The target is the plasmid mobilization relaxosome protein MobC from Eubacteriales.

Target sequence: MSEYFRRMLTSSEVKTIPLEVLRDVQKQVRGVGRNVNQIAKLAHISGNVPREALAQLAAEQEKIEEQLERLM

Starting Fv, with heavy (HC) and light (LC) chains each numbered sequentially: VH: QVQLQESGPGLVKPSQTLSLSCTVSGGSMSNDLYLWSWIRQYPGKGLEWIGYIRLSGFTNYNPSLKSRITISQHTSENQFSLKLNSVTVADTAVYYCARLNRYSYFGYSADIWGQGTMVTVSS VL: QSVLTQPPSASGSPGQSVTISCTGTSSDVGDYNYVSWYQHHPGKAPKLIISEDDRRPSGVPDRFSGSKSGNTASLTVSGLQAEDEAEYYCSSSDRSRPVVFGGGTKLTVL

Predicted complex (target, then binder):
């Protein structure tokens, strides 16, 4: 019983996400942003660039990165 | 139409804190489409980005200055501010406030600038 | 040190064309990042003249044009006029800095 109780307390303390995992998620989120920019470049060739949508996506991606920074 | 104007002391002594304010007129800071930024230029040198603040209060600072910078917003007064701690002669520069526009992820430009204010760090 | 490399100076005669380069890495200038250009007359605020590699904001004369090929962005000023004498800065992003300026190019109109 005491070992089970100790593991629950320890598990509760370890429930924070490791910094290396958060950095890896941040890297992947940035990769998505670069891919969106690549698609935007292709749209630029067609002459029909959805600028407001691209700006909104950038703002939402900044929000995601902001939340990651708060966890780190 | 939208205009930015810097204000603050033009002379600051070494080791003190440089405090500047930027007033936004002809538009509102209550729009999350823009970032509110500080940029400086040392005489005879190029432009250096200092940092920005967005409506949420999140800040992003130039790593070279990060330990000394605080950027704050005062949205009810349509203003944002810069504090730069522990100044030296190397911080002597023209300081601009600017509005950053977003075009895409990591696609920013300063589309509106203040006229700039010269800050001299000297005894 | 700037990660965006510009020539320190450029010159041309009235009516000619001048091209100013801005070279970075693929993470700074390449296909994934937009480049902006600013014109700066001493004693005035810098002015955005090109955004999104090649877009002119309203009020910028069409003799200013931007382009990008590989890791090099270019600003071309055609039909040079005396008032084009200024410093020109490119700007892009890197991992740490959403705004990074090139070292600047002083354009002289001869």
């Amino acid at each position: 019983m005491s070992e089970y109780f100790r593991r629950m307390l320890t598990s509760s303390e370890v429930k924070t996400i490791p910094l290396e995992v958060l950095r890896d998620v941040q890297k992947q989120v940035r990769g998505v942003g670069r891919n969106v920019n690549q698609i935007a470049k292709l749209a630029h060739i067609s002459g029909n660039v959805p600028r407001e949508a691209l700006a909104q996506l950038a703002a939402e991606q900044e929000k995601i990165e902001e939340q990651l920074e708060r966890l780190m | 139409q939208v205009q930015l104007q810097e204000s603050g002391p033009g002379l600051v002594k070494p080791s003190q804190t440089l405090s500047l304010s930027c007033t936004v007129s002809g538009g509102s800071m209550s729009n999350d489409l823009y970032l509110w930024s500080w940029i400086r230029q040392y005489p005879g040198k190029g432009l250096e980005w200092i940092g920005y603040i967005r409506l949420s209060g999140f800040t992003n600072y130039n790593p070279s200055l990060k330990s000394r910078i605080t950027i704050s917003q005062h949205t009810s007064e349509n203003q944002f501010s810069l504090k730069l701690n522990s100044v030296t002669v190397a911080d002597t520069a023209v300081y601009y406030c600017a509005r950053l526009n977003r075009y895409s992820y990591f696609g920013y430009s300063a589309d509106i600038w203040g006229q700039g204010t010269m800050v001299t760090v000297s005894s | 040190q700037s990660v965006l490399t510009q020539p320190p100076s450029a010159s041309g005669s009235p009516g000619q064309s001048v091209t100013i380069s801005c070279t970075g890495t693929s993470s700074d200038v390449g296909d994934y990042n937009y480049v902006s250009w600013y014109q700066h007359h001493p004693g005035k605020a810098p002015k955005l003249i090109i955004s999104e590699d090649d877009r002119r904001p309203s009020g910028v004369p069409d003799r200013f044009s931007g382009s990008k090929s590989g890791n090099t962005a270019s600003l071309t000023v055609s039909g040079l006029q005396a008032e084009d004498e200024a410093e020109y800065y490119c700007s892009s992003s890197d991992r740490s800095r959403p705004v990074v300026f090139g070292g600047g190019t002083k354009l002289t109109v001869l």

All structures and outcomes here come from comparing computer-predicted complexes, and none is measured.

The first mutant, HC p.Arg102Leu + LC p.Arg95Gln, is far less likely to bind, by the model, than its parent, the starting design. HC Arg102 in CDR-H3 lies against target Ala55, Ala59 and Glu62 and forms a salt bridge with that glutamate, while LC Arg95 in CDR-L3 only grazes target Arg30. The mutant has no reliable pose. Leucine cannot make the bridge, a plausible cause, though the edits are not separated.

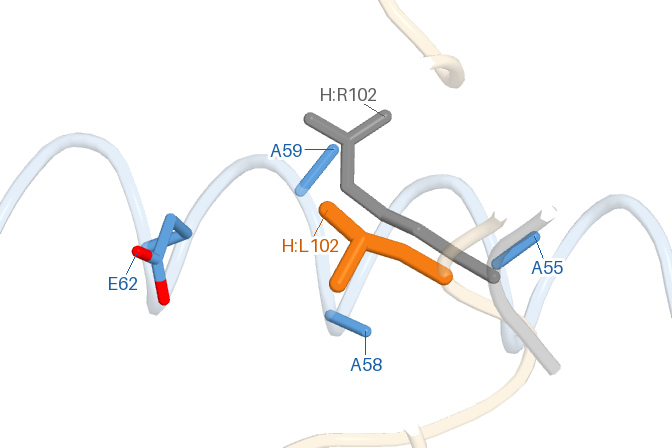
HC p.Arg102Leu beside target Ala55, Ala58, Ala59 and Glu62, with the old side chain gray, the new one orange and the target blue. Throughout, dashed lines are the polar contacts of just the one model drawn; the text counts only contacts that most of the models share.

HC p.Asn31Ser + HC p.Arg102Gln underperforms badly in silico, again without a trustworthy pose. HC Asn31 in CDR-H1 has no stable target contact to lose. Glutamine at HC 102 is polar but neutral, so both mutants at this position suggest that its positive charge matters, although each carries a second edit.

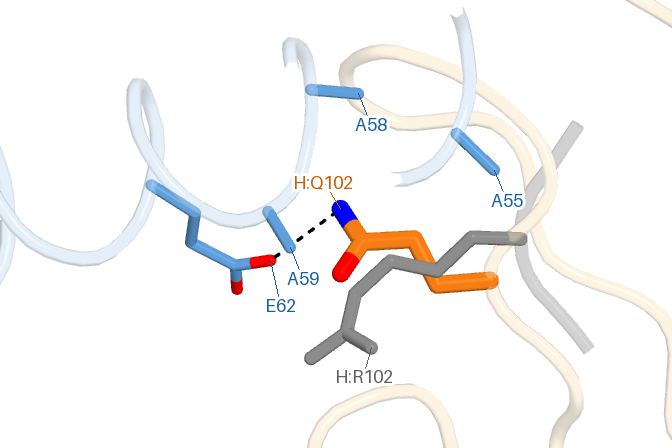
HC p.Arg102Gln with target Ala55, Ala58, Ala59 and Glu62.

HC p.Tyr103Phe makes binding less likely, by the model. This CDR-H3 tyrosine only brushes target Leu54 and Ala55, yet removing its hydroxyl leaves the complex without a dependable pose. The contacts do not explain why.

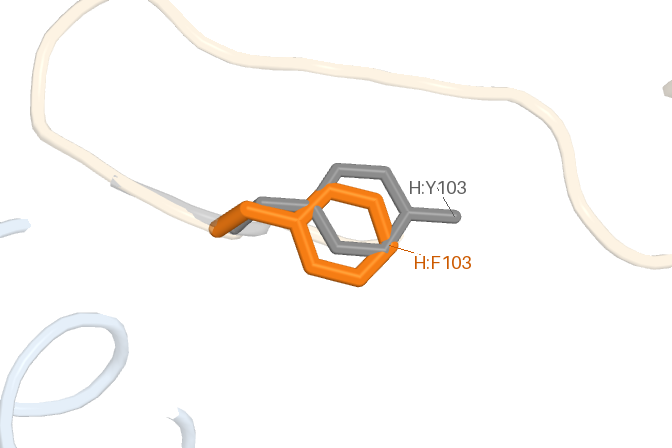
HC p.Tyr103Phe, with no target residue near enough to draw.

With HC p.Arg54Gln + HC p.Tyr108Trp, the design underperforms by a wide margin in silico and cannot be placed with confidence. Both original residues engage target Glu62: HC Arg54 in CDR-H2 through a salt bridge, HC Tyr108 in CDR-H3 through packing and a hydrogen bond. Glutamine drops the charge, and tryptophan swaps the hydroxyl for bulk. Either could be responsible.

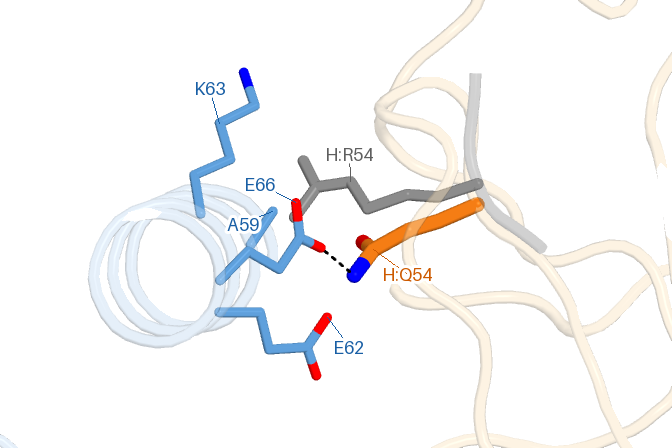
HC p.Arg54Gln with target Ala59, Glu62, Lys63 and Glu66.

HC p.Tyr105Arg + LC p.Arg55His is less likely to bind, by the model. HC Tyr105 in CDR-H3 rests against target Arg30, Gly33, Gln61 and Glu65, hydrogen-bonds to Glu65 and makes a backbone hydrogen bond with Asn37. LC Arg55 in CDR-L2 lies against the like-charged target Arg51. No clear pose emerges, and the lost aromatic ring may outweigh any relief of that repulsion.

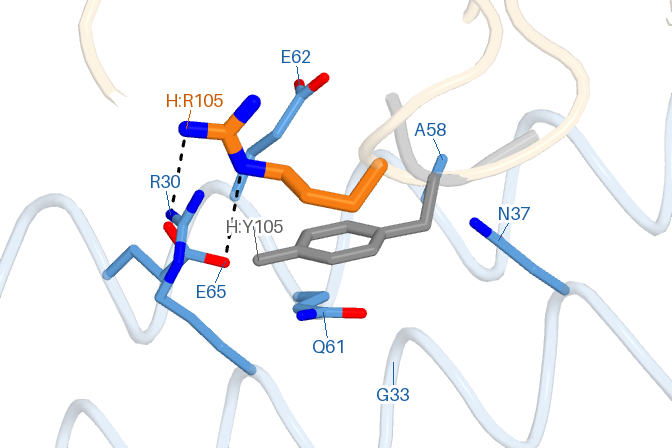
HC p.Tyr105Arg among target Arg30, Gly33, Asn37, Ala58, Gln61, Glu62 and Glu65.

The mutant HC p.Tyr103Lys + HC p.Tyr105Val underperforms severely in silico, and its placement is uncertain. Valine lacks the reach and hydroxyl of HC Tyr105, while lysine puts a charge where HC Tyr103 skims hydrophobic target residues. Since even phenylalanine at HC 103 does poorly, both edits are suspects.

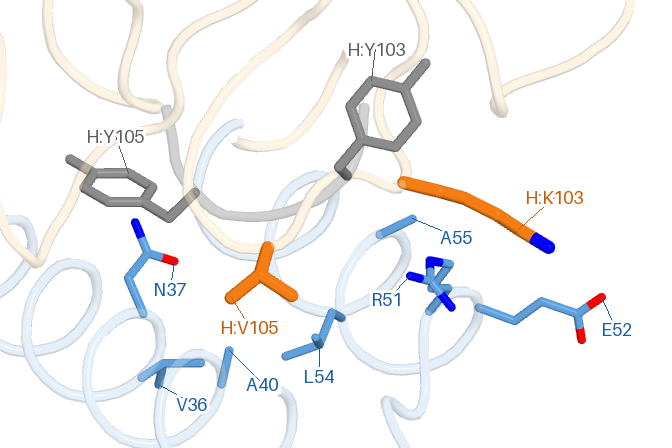
HC p.Tyr105Val + HC p.Tyr103Lys laid onto the parent's pose, with target Val36, Asn37, Ala40, Arg51, Glu52, Leu54 and Ala55.

HC p.Phe58Tyr performs about level with the parent in silico. The CDR-H2 phenylalanine sits against target Glu66 and Glu69. Tyrosine keeps the Glu66 packing and hydrogen-bonds to Glu69, but HC Ser56 loses its hydrogen bond to Glu66. The changes may simply cancel, and the parent stays.

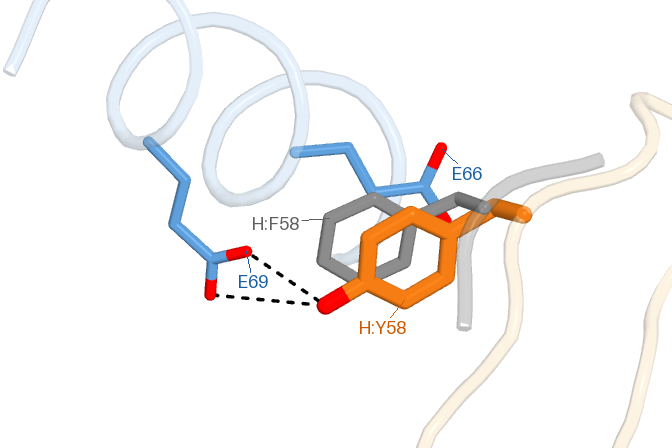
HC p.Phe58Tyr next to target Glu66 and Glu69.

By the model, HC p.Leu35His + HC p.Phe58Arg is much less likely to bind. HC Leu35 in CDR-H1 has only a glancing contact with target Glu62. Arginine at HC 58 would seem to suit target Glu66 and Glu69, but no credible pose results. Nearby target Arg70 might repel it, or the histidine might disturb the loops.

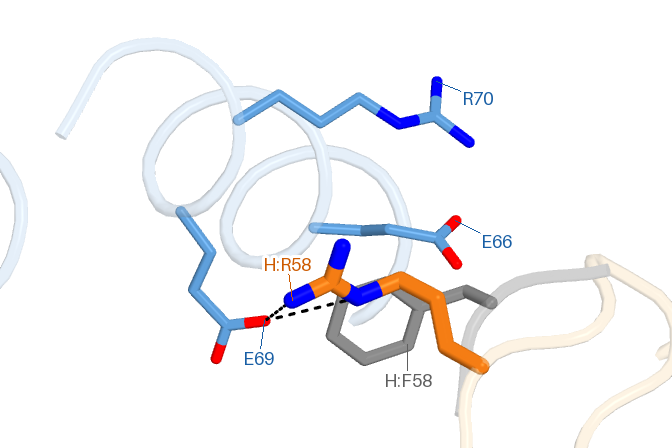
HC p.Phe58Arg with target Glu66, Glu69 and Arg70.

LC p.Ser96Arg underperforms in silico. The CDR-L3 serine makes no lasting target contact and the mutant has no reliable pose, so the contacts offer no explanation.

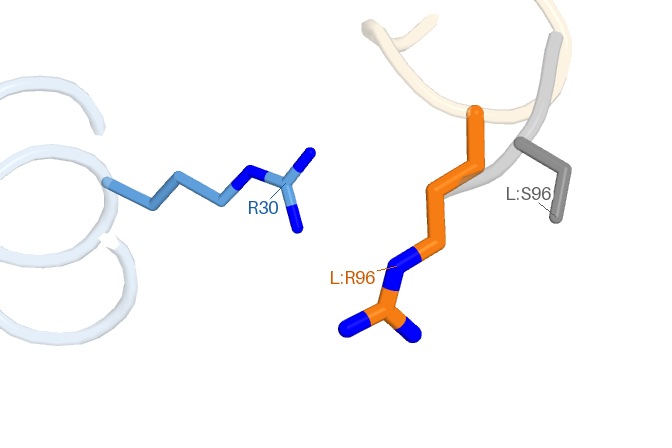
LC p.Ser96Arg near target Arg30.

HC p.Phe106His + LC p.Ser96Arg outperforms the parent in silico. HC Phe106 in CDR-H3 has no consistent target contact, whereas histidine packs against target Glu62, makes a backbone hydrogen bond with it and hydrogen-bonds to Glu65. LC Arg96 remains unengaged. Elsewhere, HC Leu33 settles against target Ala55 and Gln56, and LC Arg95 against Arg30. HC Ser104 loses its hydrogen bond to target Asn37, and HC Tyr105 its packing on Arg30 and Glu65.

Because the LC edit alone does worse, the histidine probably drives the gain, offering a polar ring to an acidic patch. Both edits carry forward in the new parent.

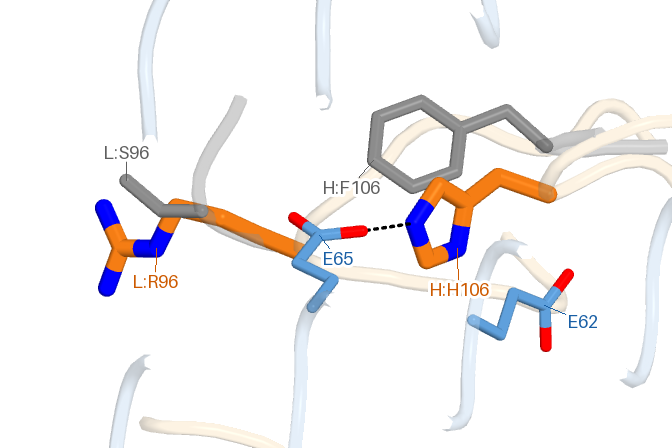
HC p.Phe106His + LC p.Ser96Arg, with target Glu62 and Glu65.

Adding HC p.Gly107Arg makes the design more likely to bind, by the model. The CDR-H3 glycine has no steady contact, and arginine only grazes target Asn37. However, HC Ser104 regains its hydrogen bond to Asn37 and HC Tyr105 packs against target Glu65 again, while giving up Glu62. HC Leu33 leaves target Ala55. The benefit may be indirect, with a less flexible backbone settling the loop. This mutant becomes the parent.

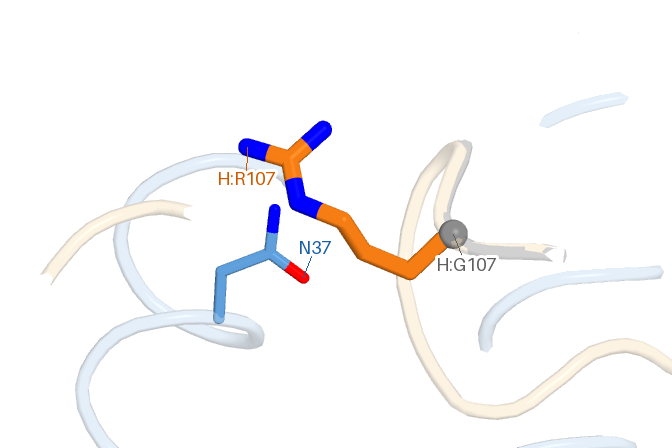
HC p.Gly107Arg beside target Asn37.

LC p.Glu52Asp underperforms this parent in silico. The shorter CDR-L2 acid keeps the salt bridge to target Arg51 and adds a backbone hydrogen bond with His44. Around it, LC Asp31 replaces LC Asp53 as the salt-bridge partner of target Lys41, LC Lys68 moves away from that lysine, LC Arg95 leaves target Arg30, and HC Arg102 gains packing on target Ala55. The shorter reach may pull the LC into a less favorable position.

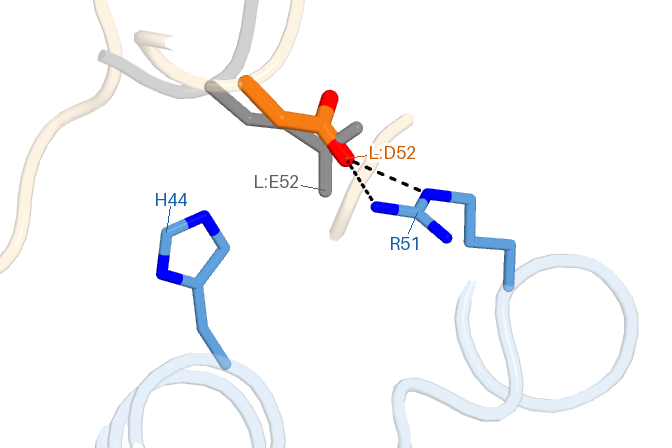
LC p.Glu52Asp with target His44 and Arg51.

HC p.Phe58Leu is about as likely to bind as the parent, by the model, and is not kept. Leucine covers target Glu66 as phenylalanine does, so a ring seems unnecessary here. HC Tyr105 gains packing on target Glu62 and HC Arg107 on Asn37, while the salt bridge from HC Arg54 to Glu62 disappears.

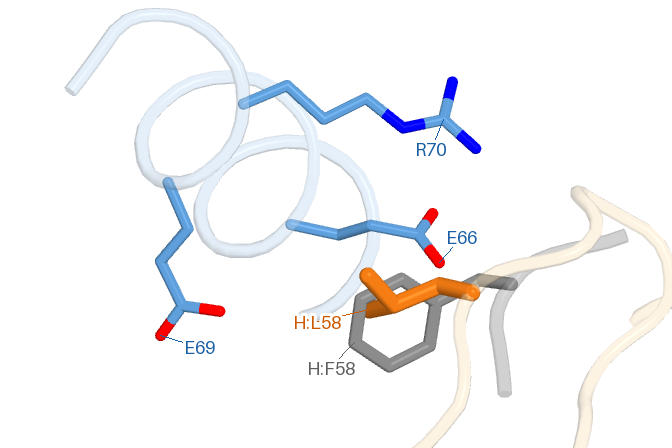
HC p.Phe58Leu with target Glu66, Glu69 and Arg70.

For LC p.Asp54His + LC p.Arg55Asp, binding is less likely, by the model. Aspartate at LC 55 turns the repulsion with target Arg51 into a salt bridge, which looks favorable. But LC Asp54 in CDR-L2 hydrogen-bonds to target His44, and its replacement hardly reaches that residue. Losing this bond may cost more than the bridge returns, though neither edit is tested alone.

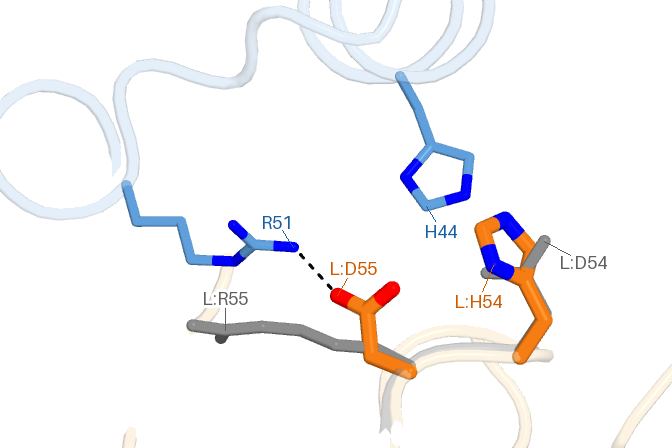
LC p.Arg55Asp + LC p.Asp54His with target His44 and Arg51.

LC p.Arg55Ser makes no real difference in silico, so the parent stays. Serine only skims target His44 and Arg51, removing the repulsion along with the arginine's packing, which may be an even trade. HC Leu33 regains target Ala55 and HC Tyr105 regains Glu62, while HC Arg54 loses its bridge to Glu62.

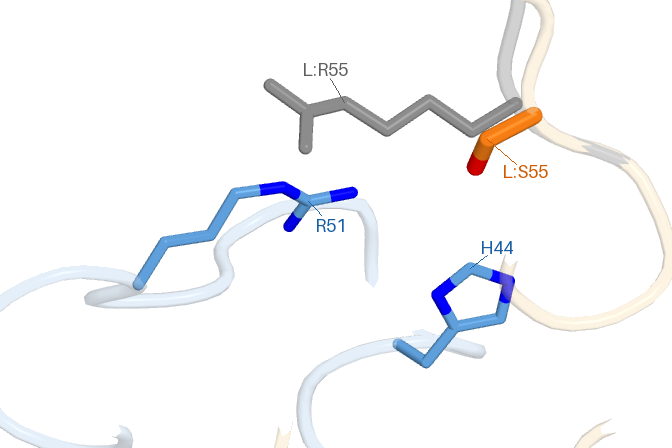
LC p.Arg55Ser with target His44 and Arg51.

The best design overall carries HC p.Phe106His + HC p.Gly107Arg + LC p.Ser96Arg. It has a confidently predicted interface and is far more likely to bind than the start, by the model.

Final sequence: VH: QVQLQESGPGLVKPSQTLSLSCTVSGGSMSNDLYLWSWIRQYPGKGLEWIGYIRLSGFTNYNPSLKSRITISQHTSENQFSLKLNSVTVADTAVYYCARLNRYSYHRYSADIWGQGTMVTVSS VL: QSVLTQPPSASGSPGQSVTISCTGTSSDVGDYNYVSWYQHHPGKAPKLIISEDDRRPSGVPDRFSGSKSGNTASLTVSGLQAEDEAEYYCSSSDRRRPVVFGGGTKLTVL

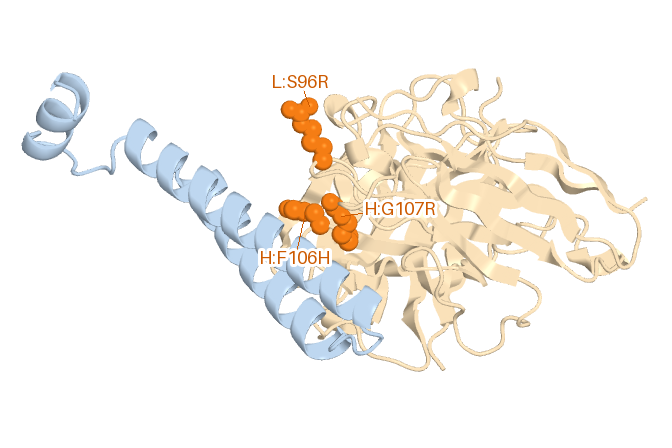
The final complex, target pale blue and binder pale orange, with side chains that differ from the start as orange spheres.

The predictions favor a binder that meets the target's helical acidic patch of Glu62, Glu65 and Glu66 with positive charges and hydrogen-bond donors. That means arginine at HC 102, histidine at HC 106 and tyrosine at HC 105 and 108. HC Arg54 also serves this patch, although its Glu62 bridge can lapse without a net penalty. Within CDR-H3, HC Ser104 and Tyr105 hold target Asn37, arginine does better than glycine at HC 107, and HC Tyr103 is best retained despite its light contact.

On the LC side, the model favors acids: Glu52 for target Arg51, Asp53 for target Lys41 and Asp54 for target His44. There is room to vary HC 58, which accepts phenylalanine, tyrosine or leucine, and LC 55, which accepts serine. The changes to avoid are shortening LC Glu52 and, on the evidence of paired edits, neutralizing HC Arg102 or replacing HC Tyr105. An added salt bridge does not by itself guarantee better predicted binding.